The target was uS17, a protein of the small ribosomal subunit, from Leptospirillum. The binding site spanned its strands, neighbouring loops and a short helical stretch, combining exposed hydrophobic side chains with an arginine-rich surface.

Target sequence: MSNNPSEVTSSKKIATLQGIVVSNKMMKTVVVEVRRRVLHPLYHKVVSKRSRIKAHTEEQIDIGTEVQLMSTRPISKDKSFKVIKIVSKPKLAESNLGR

Starting nanobody sequence: QVQLVESGGGLVQAGGSLRLSCAASGRTDSIVMMGWFRQAPGKEREIVGAIFSSDGDTYYADSVRGRVTISRDYAQNTVYLQMNSLKPEDTAVYYCAALAVRPNYDSPYYSYSYYWGQGTQVTVSS

This is the structural model for those sequences.
């Protein structure tokens, strides 16, 4: 029996990805473009790496919505992620106030 | 930081055509998607269509499919929306939008920001 309760408090995060929806034409599936910052080891410049991932969703999600994905057991041959959170939607009032 | 300037709206008879323009300036190299949204009175804003910077792929909402075309003038950072066979239900304020990437210091992933134009009124009379 473990006597180390503090081991539970550190990280609760499951590995997740974040990106924007670039296709929503499939049933219960969106294609999400994930961009990551990677520091170039030689030049110490930030470069981006981009990939597109199919993710399961029960909700209709519009193109251009920012979402968070979590890995799952494979739902199909090409689909091992699901949408767990809508981070932001294209909204006029909030964006326009930012000028 | 991206600025968008729309033009081309107006009044047109049903069955007519309009071409909207949207010129982008500022940090245009950060733009990953440009598109058009519209908002009719009493309704939520809806996407009309979008064009992606990486490959030029386009997306069109079902309500306008086959009647609109988005194109880009590569040299001028301008996106056009050609609308044909207009219907009274296309009446709305049309907004140009640009989705741009920005670094997010709390995450290895980029943040995204929308930038919007002021909107241009399109009115289609029956």
């Amino acid at each position: 029996m473990s006597n180390n309760p503090s081991e539970v408090t550190s990280s609760k995060k499951i590995a997740t990805l974040q990106g924007i929806v670039v296709s929503n034409k499939m049933m219960k599936t969106v294609v999400v473009e994930v961009r990551r910052r990677v520091l170039h080891p030689l030049y110490h410049k930030v470069v981006s790496k981009r990939s597109r991932i199919k993710a399961h969703t029960e909700e209709q999600i519009d193109i251009g919505t920012e979402v968070q994905l979590m890995s799952t057991r494979p739902i199909s041959k090409d689909k091992s992620f699901k949408v767990i959170k809508i981070v932001s939607k294209p909204k006029l009032a909030e964006s326009n106030l930012g000028r | 930081q991206v600025q968008l300037v729309e033009s081309g709206g107006g009044l047109v008879q049903a069955g007519g055509s309009l071409r909207l323009s949207c010129a982008a300036s500022g940090r245009t190299d950060s733009i990953v998607m440009m598109g058009w949204f519209r908002q009719a009175p009493g309704k939520e804003r809806e996407i009309v269509g979008a064009i992606f910077s990486s490959d030029g792929d386009t997306y069109y909402a079902d309500s306008v499919r086959g009647r609109v075309t988005i194109s880009r003038d590569y040299a001028q950072n301008t996106v056009y929306l050609q609308m044909n066979s207009l219907k009274p239900e296309d009446t709305a304020v049309y907004y140009c939008a640009a989705l741009a990437v920005r670094p997010n210091y709390d995450s290895p992933y980029y943040s995204y920001s929308y930038y919007w134009g002021q909107g241009t009124q399109v009115t289609v009379s029956s």

Residues were numbered sequentially along each chain, not by an antibody scheme. All structures and binding outcomes were predicted, and nothing was measured. Each round modified the running best, initially the starting nanobody, and every substituted residue belonged to the binder.

The first round changed Pro103 to Tyr and Tyr110 to Trp in CDR3. Pro103 had grazed target Arg37, while Tyr110 had packed along target Arg35 to Arg37 and Ser48, with a backbone hydrogen bond to Arg35. The predicted grip was greatly loosened. No reliable pose emerged, perhaps because the larger rings crowded the target strand.

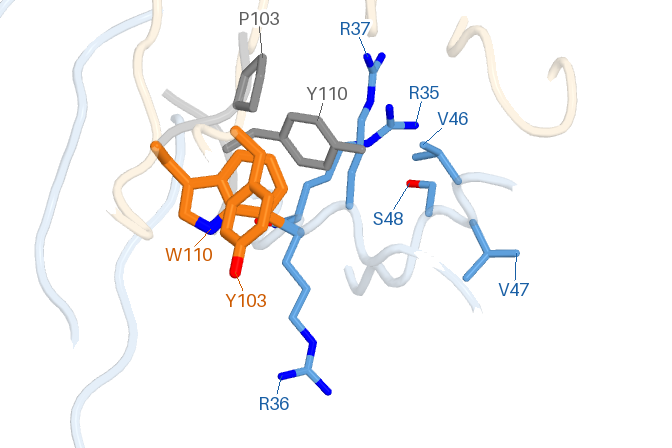
Tyr110 to Trp and Pro103 to Tyr near target Arg35 to Arg37, with old side chains gray, new ones orange and target residues blue. The close-ups each come from a single predicted structure, whose polar contacts are dashed; only those that persist from model to model count as bonds in the text.

Round two combined Tyr59 to Met in CDR2 with Pro108 to Trp and Tyr114 to Asp in CDR3. The old residues had respectively touched target Ile63, paired backbones with Arg37, and contacted Gly64 and Pro90. The variant showed much poorer predicted binding. Its placement was uncertain, and no single substitution could be blamed.

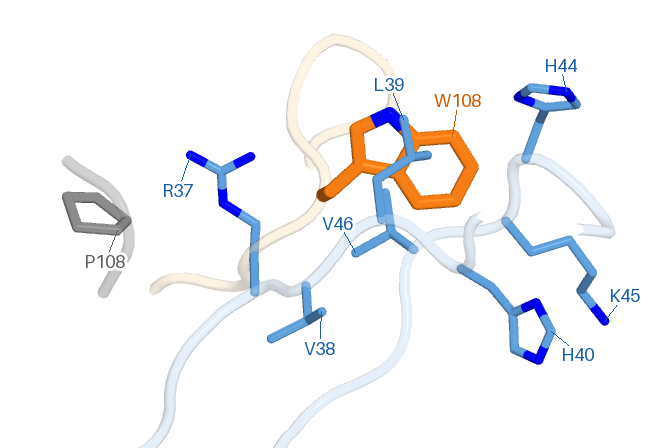
Pro108 to Trp, overlaid on the earlier pose, near target Arg37 to Leu39.

Round three changed Val32 to Tyr, Met33 to Glu and Tyr114 to Leu. In CDR1, Val32 had brushed target Arg35, and Met33 target Ile63 and Gly64; Tyr114 had hydrogen-bonded to the Gly64 backbone. The variant was predicted to underperform the running best by far, with no dependable pose. Placing a charge beside hydrophobic Ile63 may have contributed.

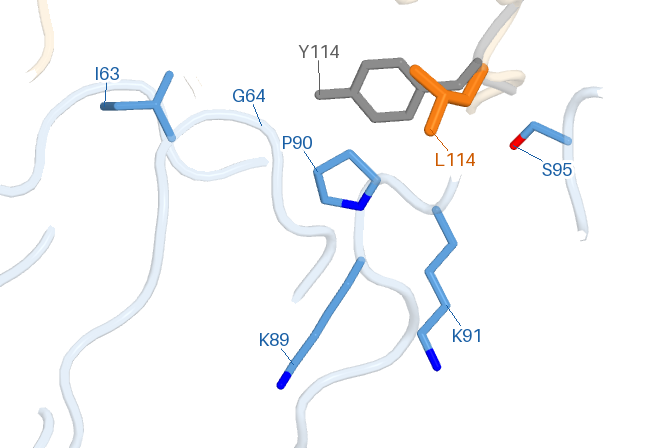
Tyr114 to Leu, overlaid on the earlier pose, near target Gly64 and Pro90.

Round four brought Asp57 to Thr in CDR2, and Leu99 to Ile and Ser107 to Trp in CDR3. Asp57 had skimmed target Arg52, Leu99 had rested on Ile20, and Ser107 had made a backbone hydrogen bond to Arg37. The modelled grip tightened, and this variant became the running best. Thr57 remained peripheral, Ile99 met target Gly64, and Trp107 covered target Arg37 and Val38. Binder Pro103 and Pro108 gained packing on Arg37, although Tyr109 left target Thr16 to Gln18. The broad indole plausibly buried surface that serine could not, but its contribution was not isolated.

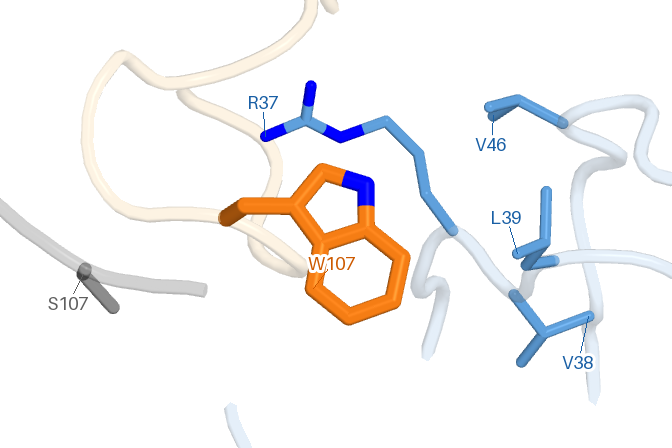
Ser107 to Trp, with the designs superimposed, beside target Arg37, Val38, Leu39 and Val46.

Round five altered CDR3 by Asn104 to Leu and Tyr112 to Lys. Asn104 had formed a backbone hydrogen bond to target Arg37, and Tyr112 had lain over Gly19, Ile20 and Glu66. The predicted grip was sharply weakened, and no trustworthy pose remained. Lysine may have replaced the flat ring poorly, despite the nearby glutamate.

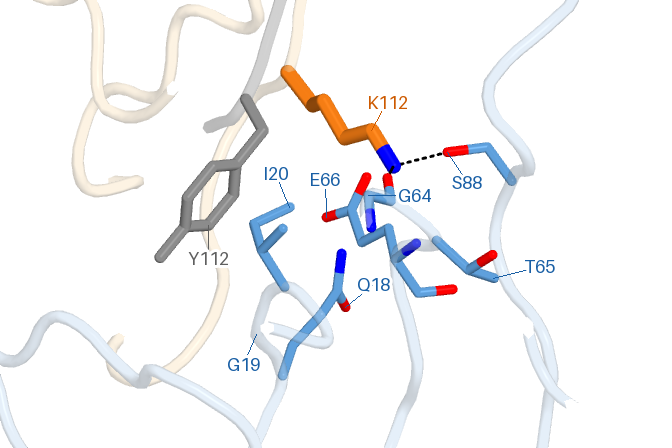
Tyr112 to Lys near target Gly19, Ile20 and Glu66.

Round six changed Ser54 to Gly in CDR2 and Tyr109 to Asn in CDR3. Ser54 had hydrogen-bonded to target Glu33 and Arg52, and Tyr109 through its backbone to Arg37. Predicted binding was essentially unchanged, so neither substitution was retained. Gly54 made a backbone bond to target Arg50 instead, and Asn109 preserved the Arg37 bond, suggesting that the ring was dispensable.

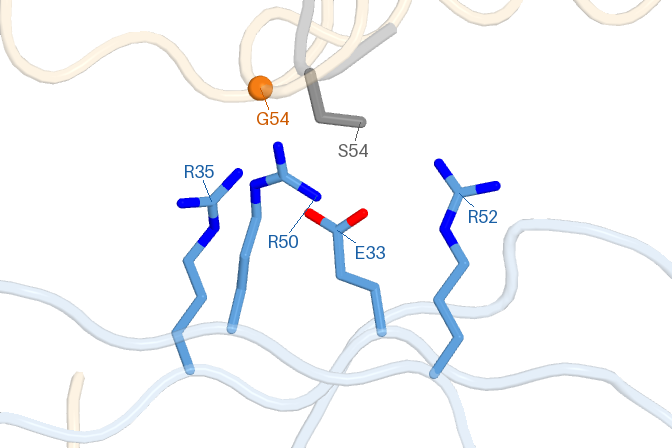
Ser54 to Gly near target Glu33, Arg50 and Arg52.

Round seven assessed Asn104 to Gly, Trp107 to Arg and Tyr114 to Glu. The first two positions had engaged target Arg37, while Tyr114 had bonded to the Gly64 and Glu66 backbones and packed against Lys89 and Pro90. The variant fell far below the running best in the predictions, without a settled pose. Arg107 may have been repelled by target Arg37.

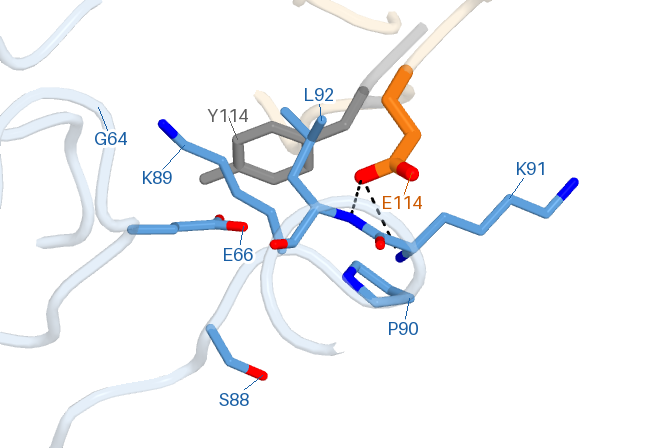
Tyr114 to Glu near target Gly64, Glu66 and Pro90.

Round eight combined Phe52 to Trp in CDR2 with Trp107 to Asp and Pro108 to Asp. Phe52 had leaned on target Val22 and Ile63, and the other two had covered Arg36 to Val38. The computed grip loosened greatly, and the binder could not be placed reliably. Charge complementarity apparently could not offset the lost packing or added bulk.

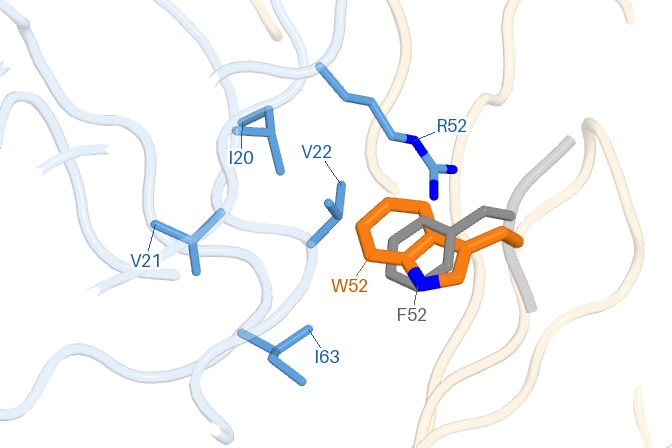
Phe52 to Trp near target Val22 and Ile63.

Round nine altered the binder by Phe52 to Ile, Tyr105 to Asp and Tyr109 to Glu. Phe52 had touched target Val22 and Ile63, Tyr105 had lacked a stable contact, and Tyr109 had bonded to Arg37. The predicted grip was strengthened, giving a new running best. Ile52 touched only Val22, while binder Met33 gained target Val22, Ile63 and Gly64, possibly using the vacated space. Asp105 found no steady partner and Glu109 kept the backbone bond, so any benefit from their charges was presumably longer-range attraction to the basic surface.

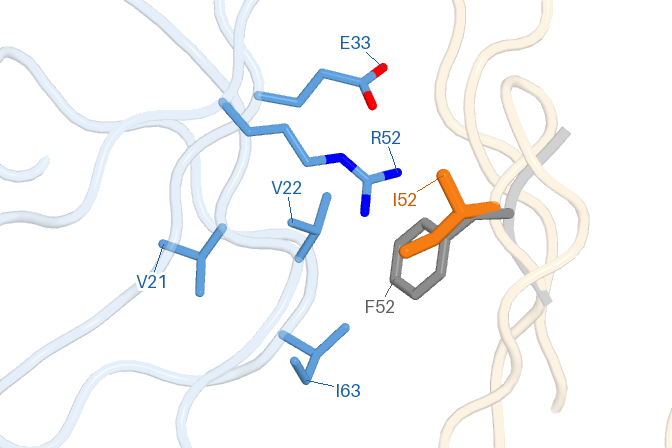
Phe52 to Ile near target Val22 and Ile63.

Round ten changed Trp107 to Asp, Tyr110 to Pro and Tyr112 to Lys. These rings had covered, respectively, target Arg37, Val38 and Val46; Arg35 to Arg37; and Gly19, Ile20 and Glu66. The variant showed far poorer predicted binding. No credible pose survived, probably because so much aromatic packing was removed together.

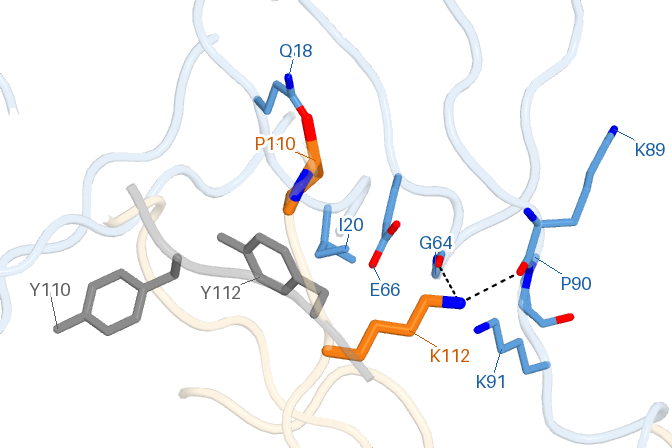
Tyr112 to Lys and Tyr110 to Pro, with target Gln18, Ile20 and Glu66.

Round eleven assessed Asp55 to Gly in CDR2, Trp107 to Ser and Tyr110 to Asp. Asp55 had formed a salt bridge with target Arg52, and the rings had packed along Arg35 to Val38. The variant was predicted to trail the running best badly, and its pose was unresolved. Losing either the ion pair or the rings could have been responsible.

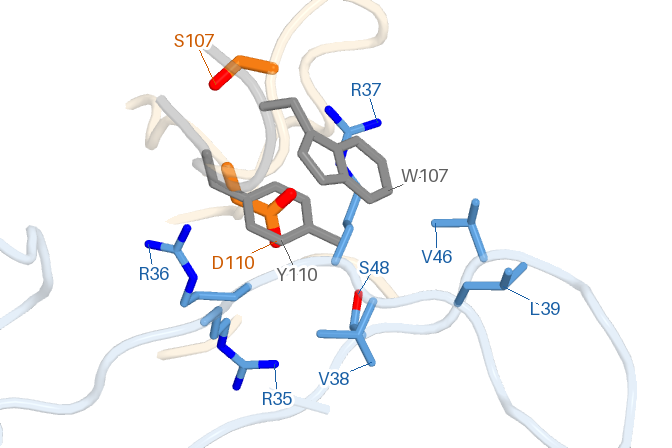
Tyr110 to Asp and Trp107 to Ser along target Arg35 to Leu39.

Round twelve changed Ser54 to Leu and Tyr110 to Phe, removing hydroxyls from a serine bonded to target Glu33 and Arg52 and a tyrosine lying along Arg35 to Arg37. The modelled grip loosened. Leu54 only packed on target Arg50, Phe110 kept its packing and added Ser48, and binder Met33 lost target Gly64. Since glycine had been tolerated at position 54, leucine's hydrophobic bulk or the missing tyrosine hydroxyl seemed likelier causes than the lost serine bonds alone.

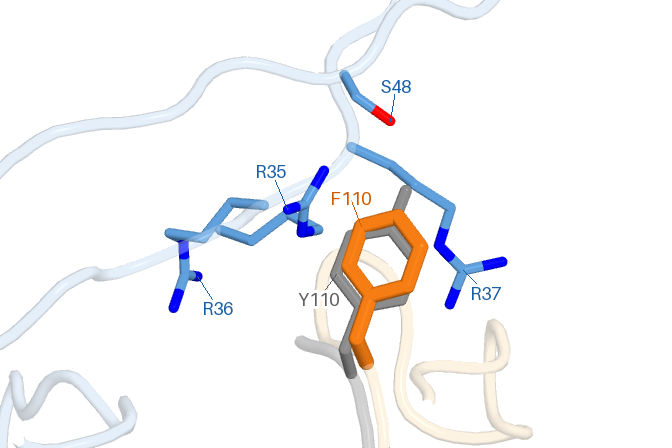
Tyr110 to Phe beside target Arg35 to Arg37 and Ser48.

Round thirteen introduced Asp55 to Ser, Pro108 to Asp and Tyr114 to Trp. The old residues had supplied the salt bridge to target Arg52, backbone pairing with Arg37, and contacts around Gly64 and Pro90. The predicted grip was severely weakened, leaving no reliable pose. Proline's rigidity may have helped shape CDR3, although the three effects were inseparable.

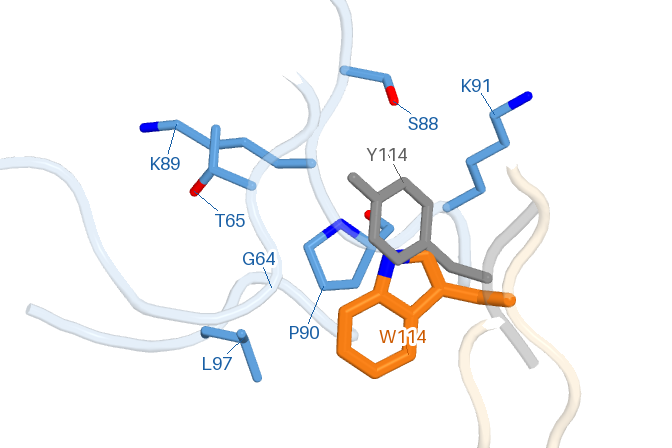
Tyr114 to Trp near target Gly64, Lys89 and Pro90.

Round fourteen changed Val101 to Ala and Tyr114 to Glu in CDR3. Val101 had packed on target Arg35, and Tyr114 had bridged Gly64, Glu66, Lys89 and Pro90. The variant showed better predicted binding and became the running best. The pose shifted, and Glu114 packed on target Pro90 and Lys91 and bonded to the Lys91 and Leu92 backbones, whose amides would suit a carboxylate. Ala101 only grazed Arg35, perhaps making room for the new backbone bonds from binder Asp29 and Ile31 to that arginine. Binder Val32 reached target Ile20, while Met33 left target Val22. The same glutamate had featured in round seven, so its value appeared to depend on context.

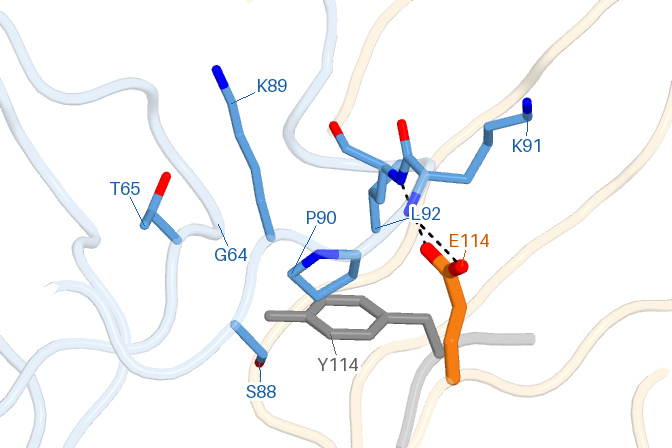
Tyr114 to Glu near target Pro90, Lys91 and Leu92.

Round fifteen assessed Met33 to Leu, Trp107 to Ser and Glu109 to Tyr. Met33 had touched target Ile63, Gly64 and Leu92, Trp107 had covered Arg37 to Leu39 and Val46, and Glu109 had bonded to Arg37. The variant was predicted to underperform the running best. Leu33 retained only Leu92, and Ser107 scarcely reached Arg37. Tyr109 packed on target Leu17, Val34 and Arg36, apparently without compensating.

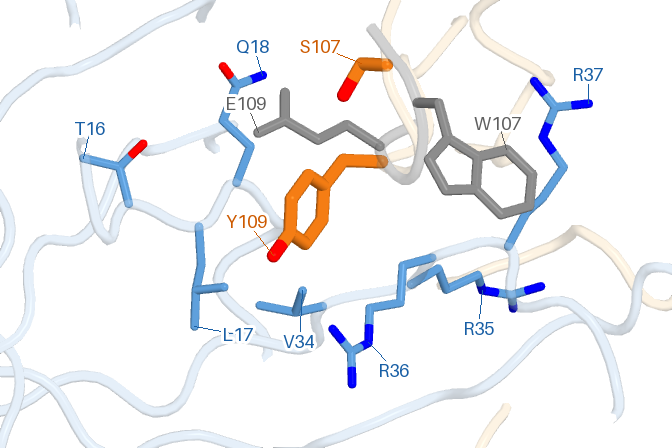
Trp107 to Ser and Glu109 to Tyr near target Leu17 and Val34 to Arg37.

Round sixteen combined Met33 to Leu, Ile52 to Phe and Glu109 to Tyr, at positions that had contacted target Ile63, Gly64 and Leu92; Val22; and Arg37, respectively. The predicted grip loosened greatly. Leu33 again kept only Leu92, Phe52 regained Ile63, and Tyr109 preserved the backbone bond. Methionine's reach and glutamate's charge may have been missed, but the contacts did not explain so large a decline.

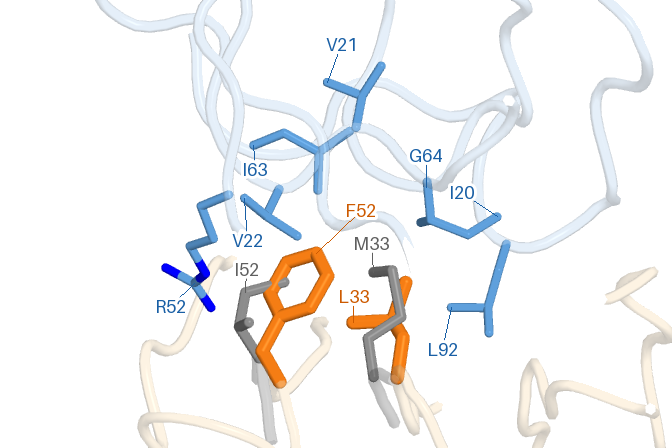
Met33 to Leu and Ile52 to Phe near target Val22, Ile63 and Leu92.

The best design overall came from round fourteen and carried the substitutions of rounds four, nine and fourteen. It was predicted to bind far better than the starting nanobody, with a confidently modelled interface.

Final sequence: QVQLVESGGGLVQAGGSLRLSCAASGRTDSIVMMGWFRQAPGKEREIVGAIISSDGTTYYADSVRGRVTISRDYAQNTVYLQMNSLKPEDTAVYYCAAIAARPNDDWPEYSYSEYWGQGTQVTVSS

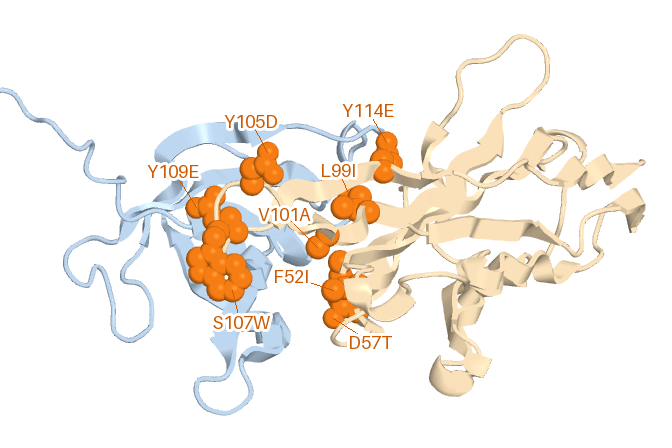
The final complex, with the target pale blue, the binder pale orange and substituted side chains as orange spheres.

Although every round combined substitutions, the predictions favored a consistent arrangement. CDR3 lay along target Arg35 to Leu39, with Asn104, Pro108 and Glu109 making backbone bonds to Arg37 and aromatic Trp107 and Tyr110 providing packing. Tyr112 covered target Ile20, while aliphatic Met33, Ile52 and Ile99 met the patch formed by target Ile20, Val22, Ile63 and Leu92. Acidic residues were favored at binder position 55, facing target Arg52, and at 114, facing the Lys91 and Leu92 backbones, alongside a small residue at 101. The predictions argued against trading the rings at 107, 110 and 112 for small or charged residues, even near opposite charges, and against replacing Pro108 or removing the Asp55 salt bridge.